The binder, a nanobody, covers a largely helical patch and an adjoining loop on a MarR family transcriptional regulator from Actinomycetes. All structures and effects described here are model predictions, and none has been checked by experiment.

Target sequence, possibly a single domain: MRSLTDTTTDQAPADPGADDDSLATQPIGYWSGVVHAAVTRHLRDAMARIDVTQPQYWVLNRVNGGPVAPSREEVVIQLTPLADGPHEIARVVDQLLHRGWLRIDAGQRLQLTDAGEAARLRLRESVTELRAVVHEGISDEEYVAALKVLRRMVANVGDNEGS

Starting nanobody: QVQLVEYGGGSVQAGGYLRLSCVASGSSLGDYGFGWYRQAPGKERELVASILAGGNAGYADSVKGRFTISRDNAKNTVYLQMNSLKPEDTAVYYCAAFRLLMDSDDYWGQGTQVTVSS

Predicted starting complex, target first:
Amino acid sequence: MRSLTDTTTDQAPADPGADDDSLATQPIGYWSGVVHAAVTRHLRDAMARIDVTQPQYWVLNRVNGGPVAPSREEVVIQLTPLADGPHEIARVVDQLLHRGWLRIDAGQRLQLTDAGEAARLRLRESVTELRAVVHEGISDEEYVAALKVLRRMVANVGDNEGS
Amino acid sequence: QVQLVEYGGGSVQAGGYLRLSCVASGSSLGDYGFGWYRQAPGKERELVASILAGGNAGYADSVKGRFTISRDNAKNTVYLQMNSLKPEDTAVYYCAAFRLLMDSDDYWGQGTQVTVSS
């Protein structure tokens, strides 16, 4: 009688060894790719509903951050490694200038306008809501453990310093 | 809390070389990007080189081909190899750590002087 509430109240810990043994044989590359594609698609769809691209969000965040406002060239230097090509970030900065979300100050530094700050905050809220969806049913402890495993795997294969 | 300390500054003659290091303490830097900035007397601070968490690097046009940024995550250290130094490279050089994908504080070192004499 009392054990019925135990089974409905306590989530079982990880399955006994059989299901864990099956999972342990599966390649990390497949599952990391599936998660990346699913989360990235969800993020891009949310941004598209308010007519923003992911690189536009990167630039808005970079201009907002740090104690020194960046120049256009500094933003291009820092973000181009994330971009789909060598000219994408420069085009994105120009788009945001034309939208009136960025301006160039007297020192040739990029600043958010009031409209740009409002857009960045709406996007941040959308990203936060998406994070809550993605994290549903996942404890902070589980999430941290998963990230530590992924970071260890990256360290194990090493960074190739120019190779 | 991350602290950054720069090493390796000094005086050299034009055409010489120096290697700066930026040693971090307080936490792992694996998910941080880093930048080397410089500030010459009477000028504004400028980005010289940047390296992302994944190791990709970018350079200001004024130093391309002469400077190389690199990182060693096991030592929590970022390097700037400066070759073919010119008098206009004279400045205080600062290391900074940042995260590009999220709202977070940047961290800055106190700087190290580099002087290149003709």
């Amino acid at each position: 009688m009392r054990s019925l509430t135990d089974t409905t109240t306590d989530q079982a810990p990880a399955d006994p060894g059989a299901d864990d043994d099956s999972l342990a044989t599966q390649p990390i590359g497949y599952w990391s790719g599936v998660v990346h594609a699913a989360v990235t698609r969800h993020l891009r769809d949310a941004m598209a509903r308010i007519d923003v691209t992911q690189p536009q969000y990167w630039v808005l965040n970079r201009v907002n951050g740090g104690p020194v406002a960046p120049s256009r060239e500094e933003v291009v230097i820092q973000l181009t490694p994330l971009a789909d090509g060598p000219h994408e970030i420069a085009r994105v900065v120009d788009q945001l200038l034309h939208r009136g979300w960025l301006r160039i100050d007297a020192g040739q530094r990029l600043q958010l306008t009031d409209a740009g700050e409002a857009a960045r905050l709406r996007l941040r809220e959308s990203v936060t809501e998406l994070r809550a969806v993605v994290h549903e049913g996942i404890s902070d402890e589980e999430y941290v453990a998963a990230l530590k495993v992924l970071r260890r795997m990256v360290a194990n294969v090493g960074d190739n310093e120019g190779s | 809390q991350v602290q950054l300390v720069e090493y390796g500054g000094g005086s050299v003659q034009a055409g010489g070389y120096l290697r700066l290091s930026c040693v971090a303490s307080g936490s792992s830097l694996g998910d941080y990007g880093f930048g080397w900035y410089r500030q010459a007397p009477g000028k504004e601070r400028e980005l010289v080189a940047s390296i992302l968490a994944g190791g990709n690097a970018g350079y200001a046009d004024s130093v391309k081909g002469r400077f190389t940024i690199s990182r060693d995550n096991a030592k929590n250290t970022v390097y700037l190899q400066m070759n073919s130094l010119k008098p206009e490279d004279t400045a205080v050089y600062y290391c900074a750590a940042f995260r590009l994908l999220m709202d977070s504080d940047d961290y800055w070192g106190q700087g190290t002087q580099v002087t290149v004499s003709s």

Residues are numbered sequentially along each chain, not by an antibody scheme. Initially, the nanobody's framework Leu47 rests on target Glu74, Ile77 and Gln78, CDR2 meets target Pro81 and Leu82, and CDR3 reaches the region from target Arg62 to Pro67. All mutations are in the binder, and each variant is compared with the baseline, the best design up to that point.

The first variant combines Ala53→Pro and Tyr59→His in CDR2. Ala53 has no stable target contact, and Tyr59 only grazes target Ile77. The pair is predicted to be neutral, and the baseline stands. Pro53 stays clear of the target and His59 is just as peripheral, which probably explains the indifference.

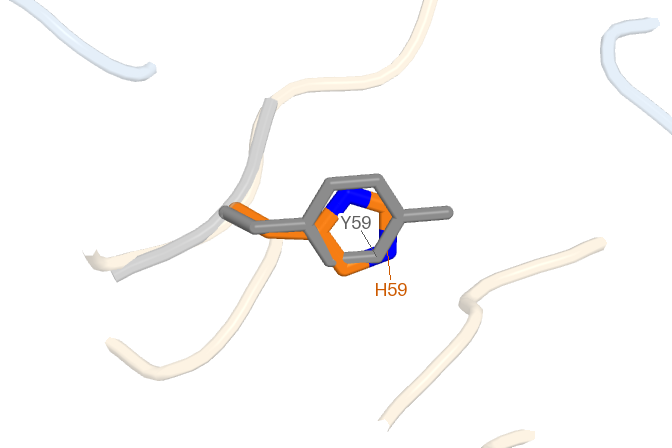
Tyr59→His, with no target residue near enough to draw; close-ups show old side chains in gray, new ones in orange and target residues in blue. In every panel, a dashed line is a polar contact in that particular model; the text goes by what most predictions agree on, which may be fewer bonds.

Leu101→Phe changes a CDR3 residue that lightly touches target Trp58. The predicted effect is positive, and Phe101 enters the baseline. It packs against Trp58, suggesting that the broad aromatic ring reaches a surface that leucine only skims.

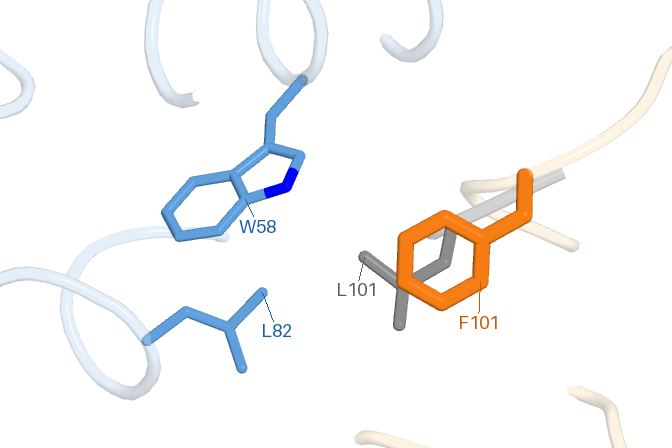
Leu101→Phe with target Trp58 and Leu82.

Ala96→Pro alters the base of CDR3, where alanine makes no lasting target contact. The prediction is essentially unchanged, so Ala96 stays. Proline makes no such contact either, and its backbone constraint appears to be tolerated.

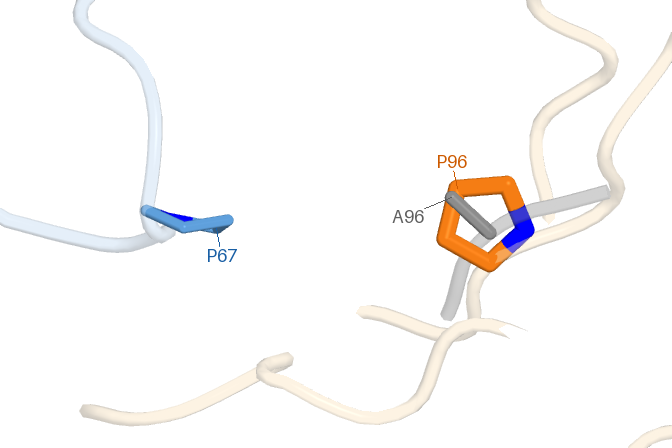
Ala96→Pro with target Pro67.

In CDR1, Gly30→Pro replaces a residue that brushes target Arg151. This variant comes out level with the baseline and is not kept. Pro30 touches Arg151 just as lightly, and a new salt bridge from binder Asp31 to that arginine brings no evident benefit.

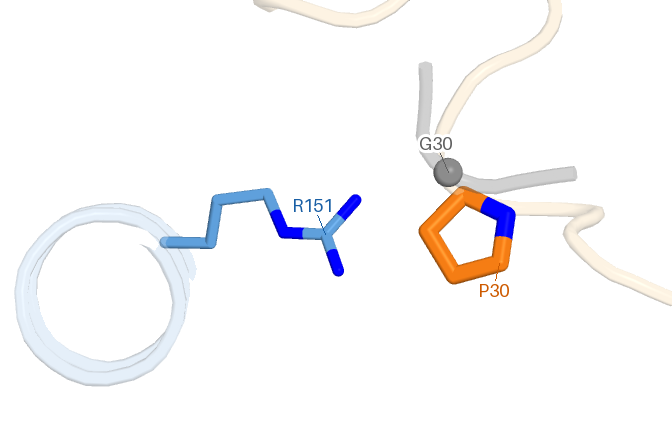
Gly30→Pro with target Arg151.

Gly30→Leu, Ala57→Gly and Gly58→Ser come together next. The original residues make only glancing contacts: Gly30 with target Arg151, Ala57 with target Pro81, and Gly58 with target Ile77 and Pro81. The predicted effect is neutral, leaving the baseline in place. Leu30 packs on Arg151, Gly57 grazes target Ser163, and Ser58 lies against Ile77 and Pro81 while hydrogen bonding to the Ile77 backbone. Binder Asp31 and Asp106 gain salt bridges to target Arg151 and Arg62, respectively, but binder Asn56 leaves Pro81. Gains and losses may cancel.

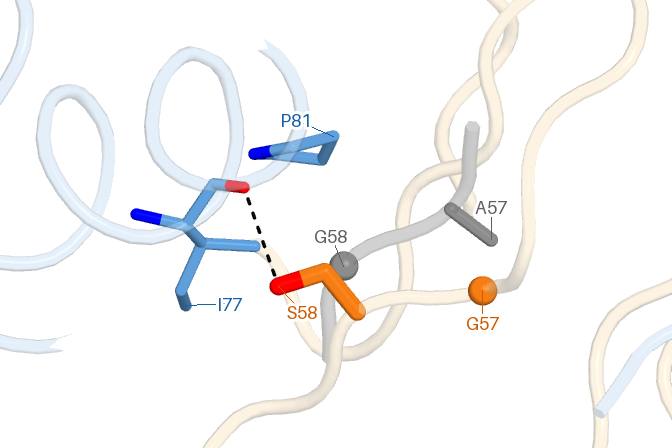
Gly58→Ser and Ala57→Gly with target Ile77 and Pro81.

Ser50→Asp places a charge where serine lightly contacts target Ile77 and Gln78. It is predicted to be strongly deleterious and is rejected. No reliable binding pose emerges, plausibly because a carboxylate pressed against this uncharged part of the helix would shed water without finding a compensating partner.

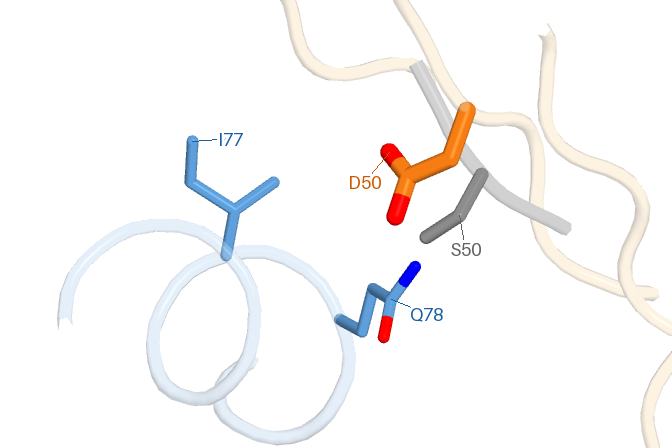
Ser50→Asp with target Ile77 and Gln78.

The next variant carries Phe98→Tyr, Leu100→Gln and Asp103→Ile in CDR3. Phe98 packs on target Gln78, and Leu100 on target Arg62 and Leu79. Asp103 hydrogen bonds to target Asn64 and forms salt bridges with target Arg120 and Arg124. The combination comes out ahead in the prediction and becomes the baseline.

The pose shifts: Tyr98 only skims Gln78, Gln100 has no stable contact, Ile103 packs on target Gly65, and binder Ser50 settles against Gln78. The binder also loses its framework links to target Arg109 and the contact of Asn56 with target Pro81. A better overall fit may outweigh the lost polar bonds, but the contacts do not establish this, and no single mutation can be credited.

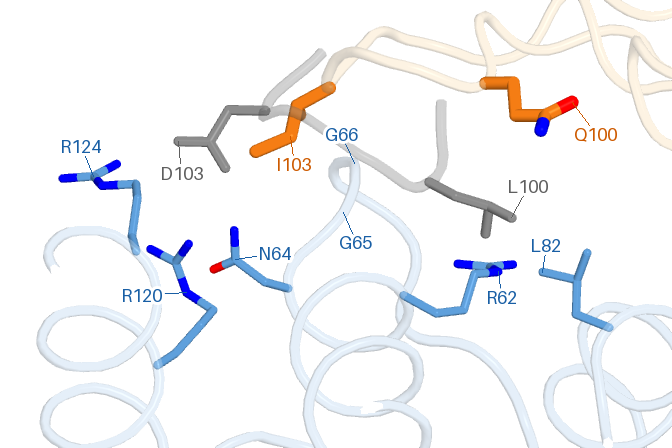
Asp103→Ile and Leu100→Gln with target Arg62, Asn64, Gly65, Gly66, Arg120 and Arg124.

Leu29→Ile, Arg99→Leu and Gln100→Val affect residues without steady target contacts. The predicted effect is strongly negative, and none is retained. In a shifted pose, Ile29 and Leu99 remain out of contact and Val100 grazes target Leu79 and Leu82. Binder Asn56 and Tyr98 gain packing, but Ile103 leaves target Gly65. The original residues may help shape the binding loops even without touching the target.

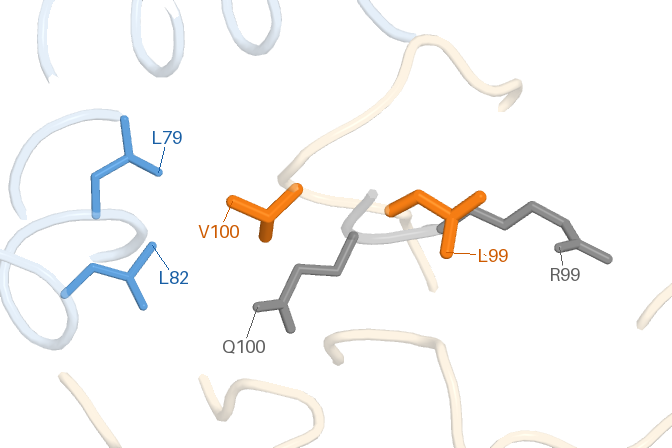
Gln100→Val and Arg99→Leu with target Leu79 and Leu82, the old binder laid onto the new pose.

Gly30→Leu is then paired with Gly58→Ala, at glycines that skim target Arg151 and target Ile77 and Pro81, respectively. This variant falls far behind in the prediction and is dropped. Leu30 packs on Arg151, Ala58 on target Thr80 and Pro81, and other CDR2 residues add contacts with Ile77 and Pro81. The pose moves, however, and binder Ile103 loses target Gly65, so the closer CDR2 contact may come at the expense of CDR3.

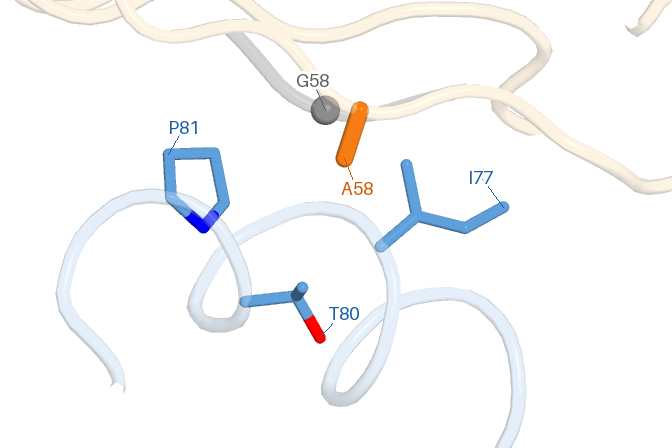
Gly58→Ala with target Ile77, Thr80 and Pro81.

Ser50→Trp substitutes a large aromatic side chain for the serine now packed on target Gln78. The predicted effect is strongly negative, and serine stays. The model finds no dependable pose, consistent with too little room for an indole against the helix.

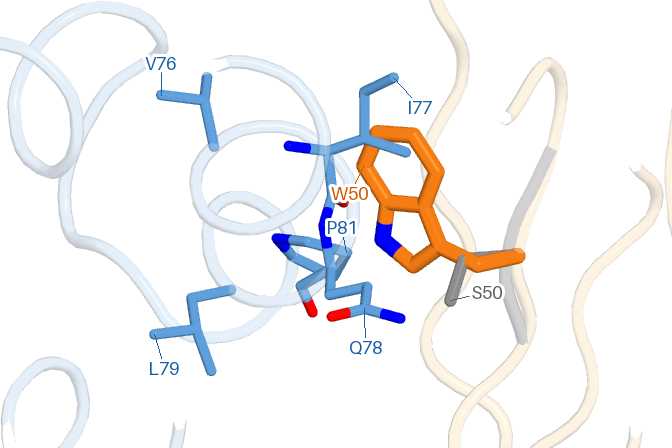
Ser50→Trp laid onto the earlier pose, with target Val76 through Leu79 and Pro81.

Another variant combines Ser50→Pro, Gly58→Tyr and Tyr98→Asn. Ser50 rests on target Gln78, Gly58 brushes target Ile77 and Pro81, and Tyr98 grazes Gln78. The set is predicted to be highly deleterious and is discarded. No convincing complex forms. Proline could distort the binder's strand and tyrosine could crowd the helix, but the effects cannot be separated.

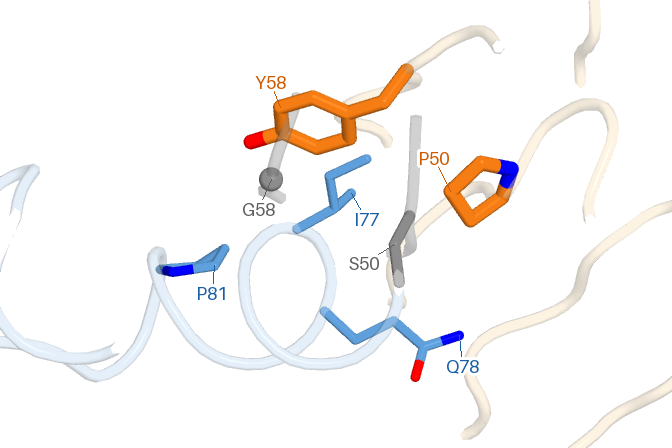
Ser50→Pro and Gly58→Tyr with target Ile77, Gln78 and Pro81.

Gly58→Ala alone adds a methyl group to the glycine skimming target Ile77 and Pro81. It comes out far behind in the prediction, so Gly58 remains. Ala58 packs on both residues, binder Leu52 gains contact with Pro81, and binder Tyr37 hydrogen bonds to target Gln78. These added contacts do not explain the decline. The mutation could account for the earlier loss alongside Leu30, yet size alone is an incomplete explanation, since Ser58 is tolerated with other mutations on an earlier baseline.

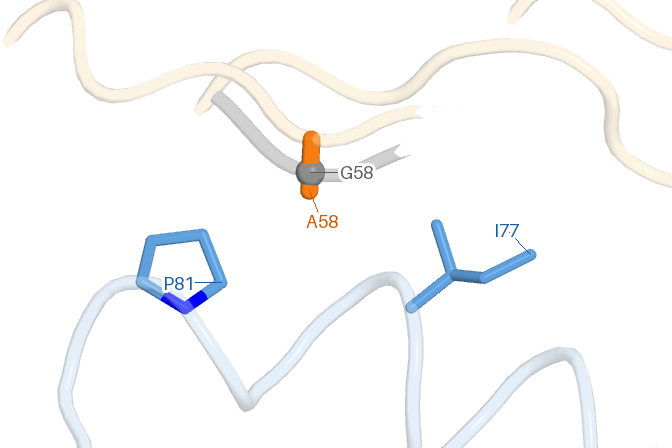
Gly58→Ala with target Ile77 and Pro81.

Tyr98→Arg and Ile103→Val revisit CDR3, where Tyr98 lightly touches target Gln78 and Ile103 packs on target Gly65. The pair is predicted to be beneficial and is carried forward. Arg98 hydrogen bonds to the Gly65 backbone, despite lying near the like charge of target Arg62, and Val103 keeps the packing on Gly65. Binder Ser104 adds a backbone-to-backbone hydrogen bond with Gly65, and binder Asn56 returns to target Pro81. Glycine leaves its backbone accessible, so a closer polar fit to this loop is a likely reason, although neither mutation is tested alone.

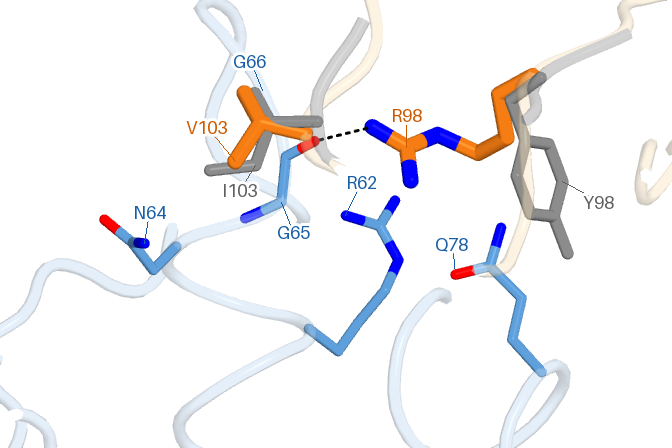
Ile103→Val and Tyr98→Arg with target Arg62, Asn64, Gly65, Gly66 and Gln78.

Ser50→Arg and Ala57→Ser change the residue packed on target Gln78 and one that grazes target Pro81. The prediction turns sharply negative, and both are rejected. No trustworthy pose remains. Given the other substitutions at position 50, the long, charged arginine is the likelier cause.

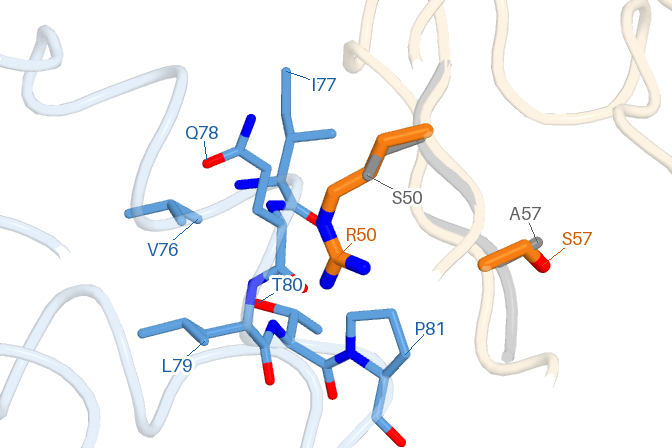
Ser50→Arg and Ala57→Ser laid onto the earlier pose, with target Val76 through Pro81.

Ser50→His and Ala57→Pro alter the same contacts with target Gln78 and Pro81. This pair also lands far behind in the prediction, and the baseline holds. The model cannot place the binder with confidence. Histidine may be too bulky here, and proline may additionally strain CDR2.

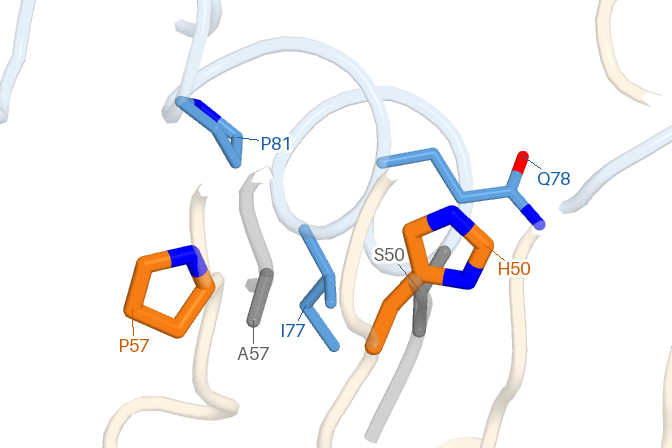
Ser50→His and Ala57→Pro with target Ile77, Gln78 and Pro81.

Ser104→Trp enlarges the residue whose backbone bonds to target Gly65. The predicted effect is negative, so Ser104 is kept. Trp104 packs on target Arg62 and Gly65 and makes a backbone hydrogen bond with target Gly66, while binder Asp106 gains packing on target Pro67. However, binder Arg98 and Val103 both lose their hold on Gly65, suggesting that the large ring displaces a better arrangement.

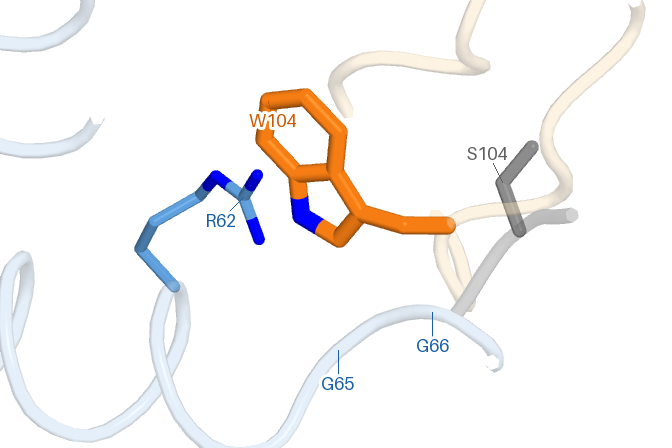
Ser104→Trp with target Arg62, Gly65 and Gly66.

Asp31→Asn, Leu52→Ser and Gly54→Lys span CDR1 and CDR2. Asp31 brushes target Arg151, Leu52 packs on target Leu82, and Gly54 has no stable contact. The combination is predicted to be strongly deleterious and is not adopted. It yields no reliable pose. Removing the hydrophobic contact between the leucines is a plausible cause, though the other mutations may contribute.

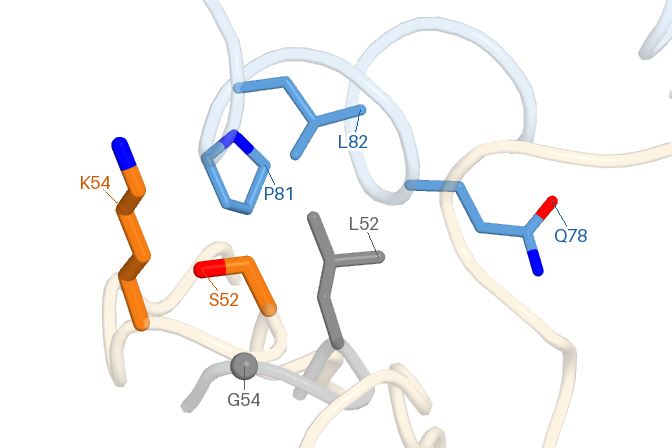
Leu52→Ser and Gly54→Lys with target Gln78, Pro81 and Leu82.

The best design carries Phe98→Arg, Leu100→Gln, Leu101→Phe and Asp103→Val, all in CDR3. It comes out far ahead of the starting nanobody in the prediction, with a confidently modelled interface.

Final nanobody: QVQLVEYGGGSVQAGGYLRLSCVASGSSLGDYGFGWYRQAPGKERELVASILAGGNAGYADSVKGRFTISRDNAKNTVYLQMNSLKPEDTAVYYCAARRQFMVSDDYWGQGTQVTVSS

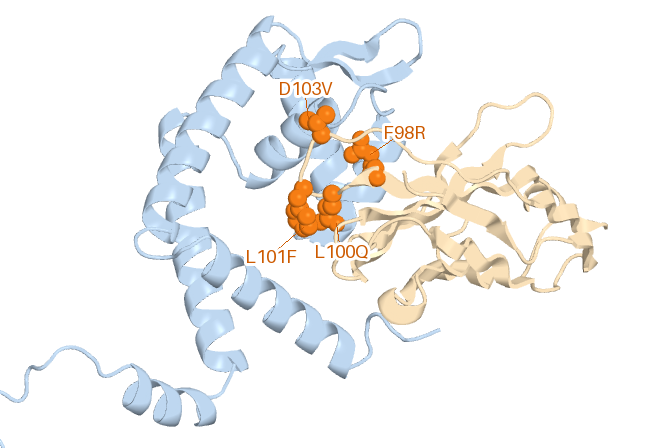
The final complex, with the target in pale blue, the binder in pale orange and side chains that differ from the start as orange spheres.

On this target, the predictions favor a binder that fits both the helix spanning target Glu74 to Leu82 and the loop from target Gly65 to Pro67. Against the helix, they favor hydrophobic binder Leu47 on Glu74, Ile77 and Gln78, small Ser50 on Gln78, Asn56 on Pro81, hydrophobic Leu52 on Leu82, and glycine at position 58. At the loop, they favor binder Arg98 and compact Ser104 hydrogen bonding to the Gly65 backbone, with nonpolar Val103 packed on that glycine and Asp105 against Pro67. Aromatic Phe101 is favored over leucine, although its packing on target Trp58 is not among the main contacts of the final model.

The predictions argue against bulk or charge at binder position 50, alanine at 58 and tryptophan at 104, and suggest caution in replacing Leu52. Additional contacts, including those to target Arg151, bring no predicted gain in several variants, and every variant that loses the packing of binder residue 103 on target Gly65 comes out behind.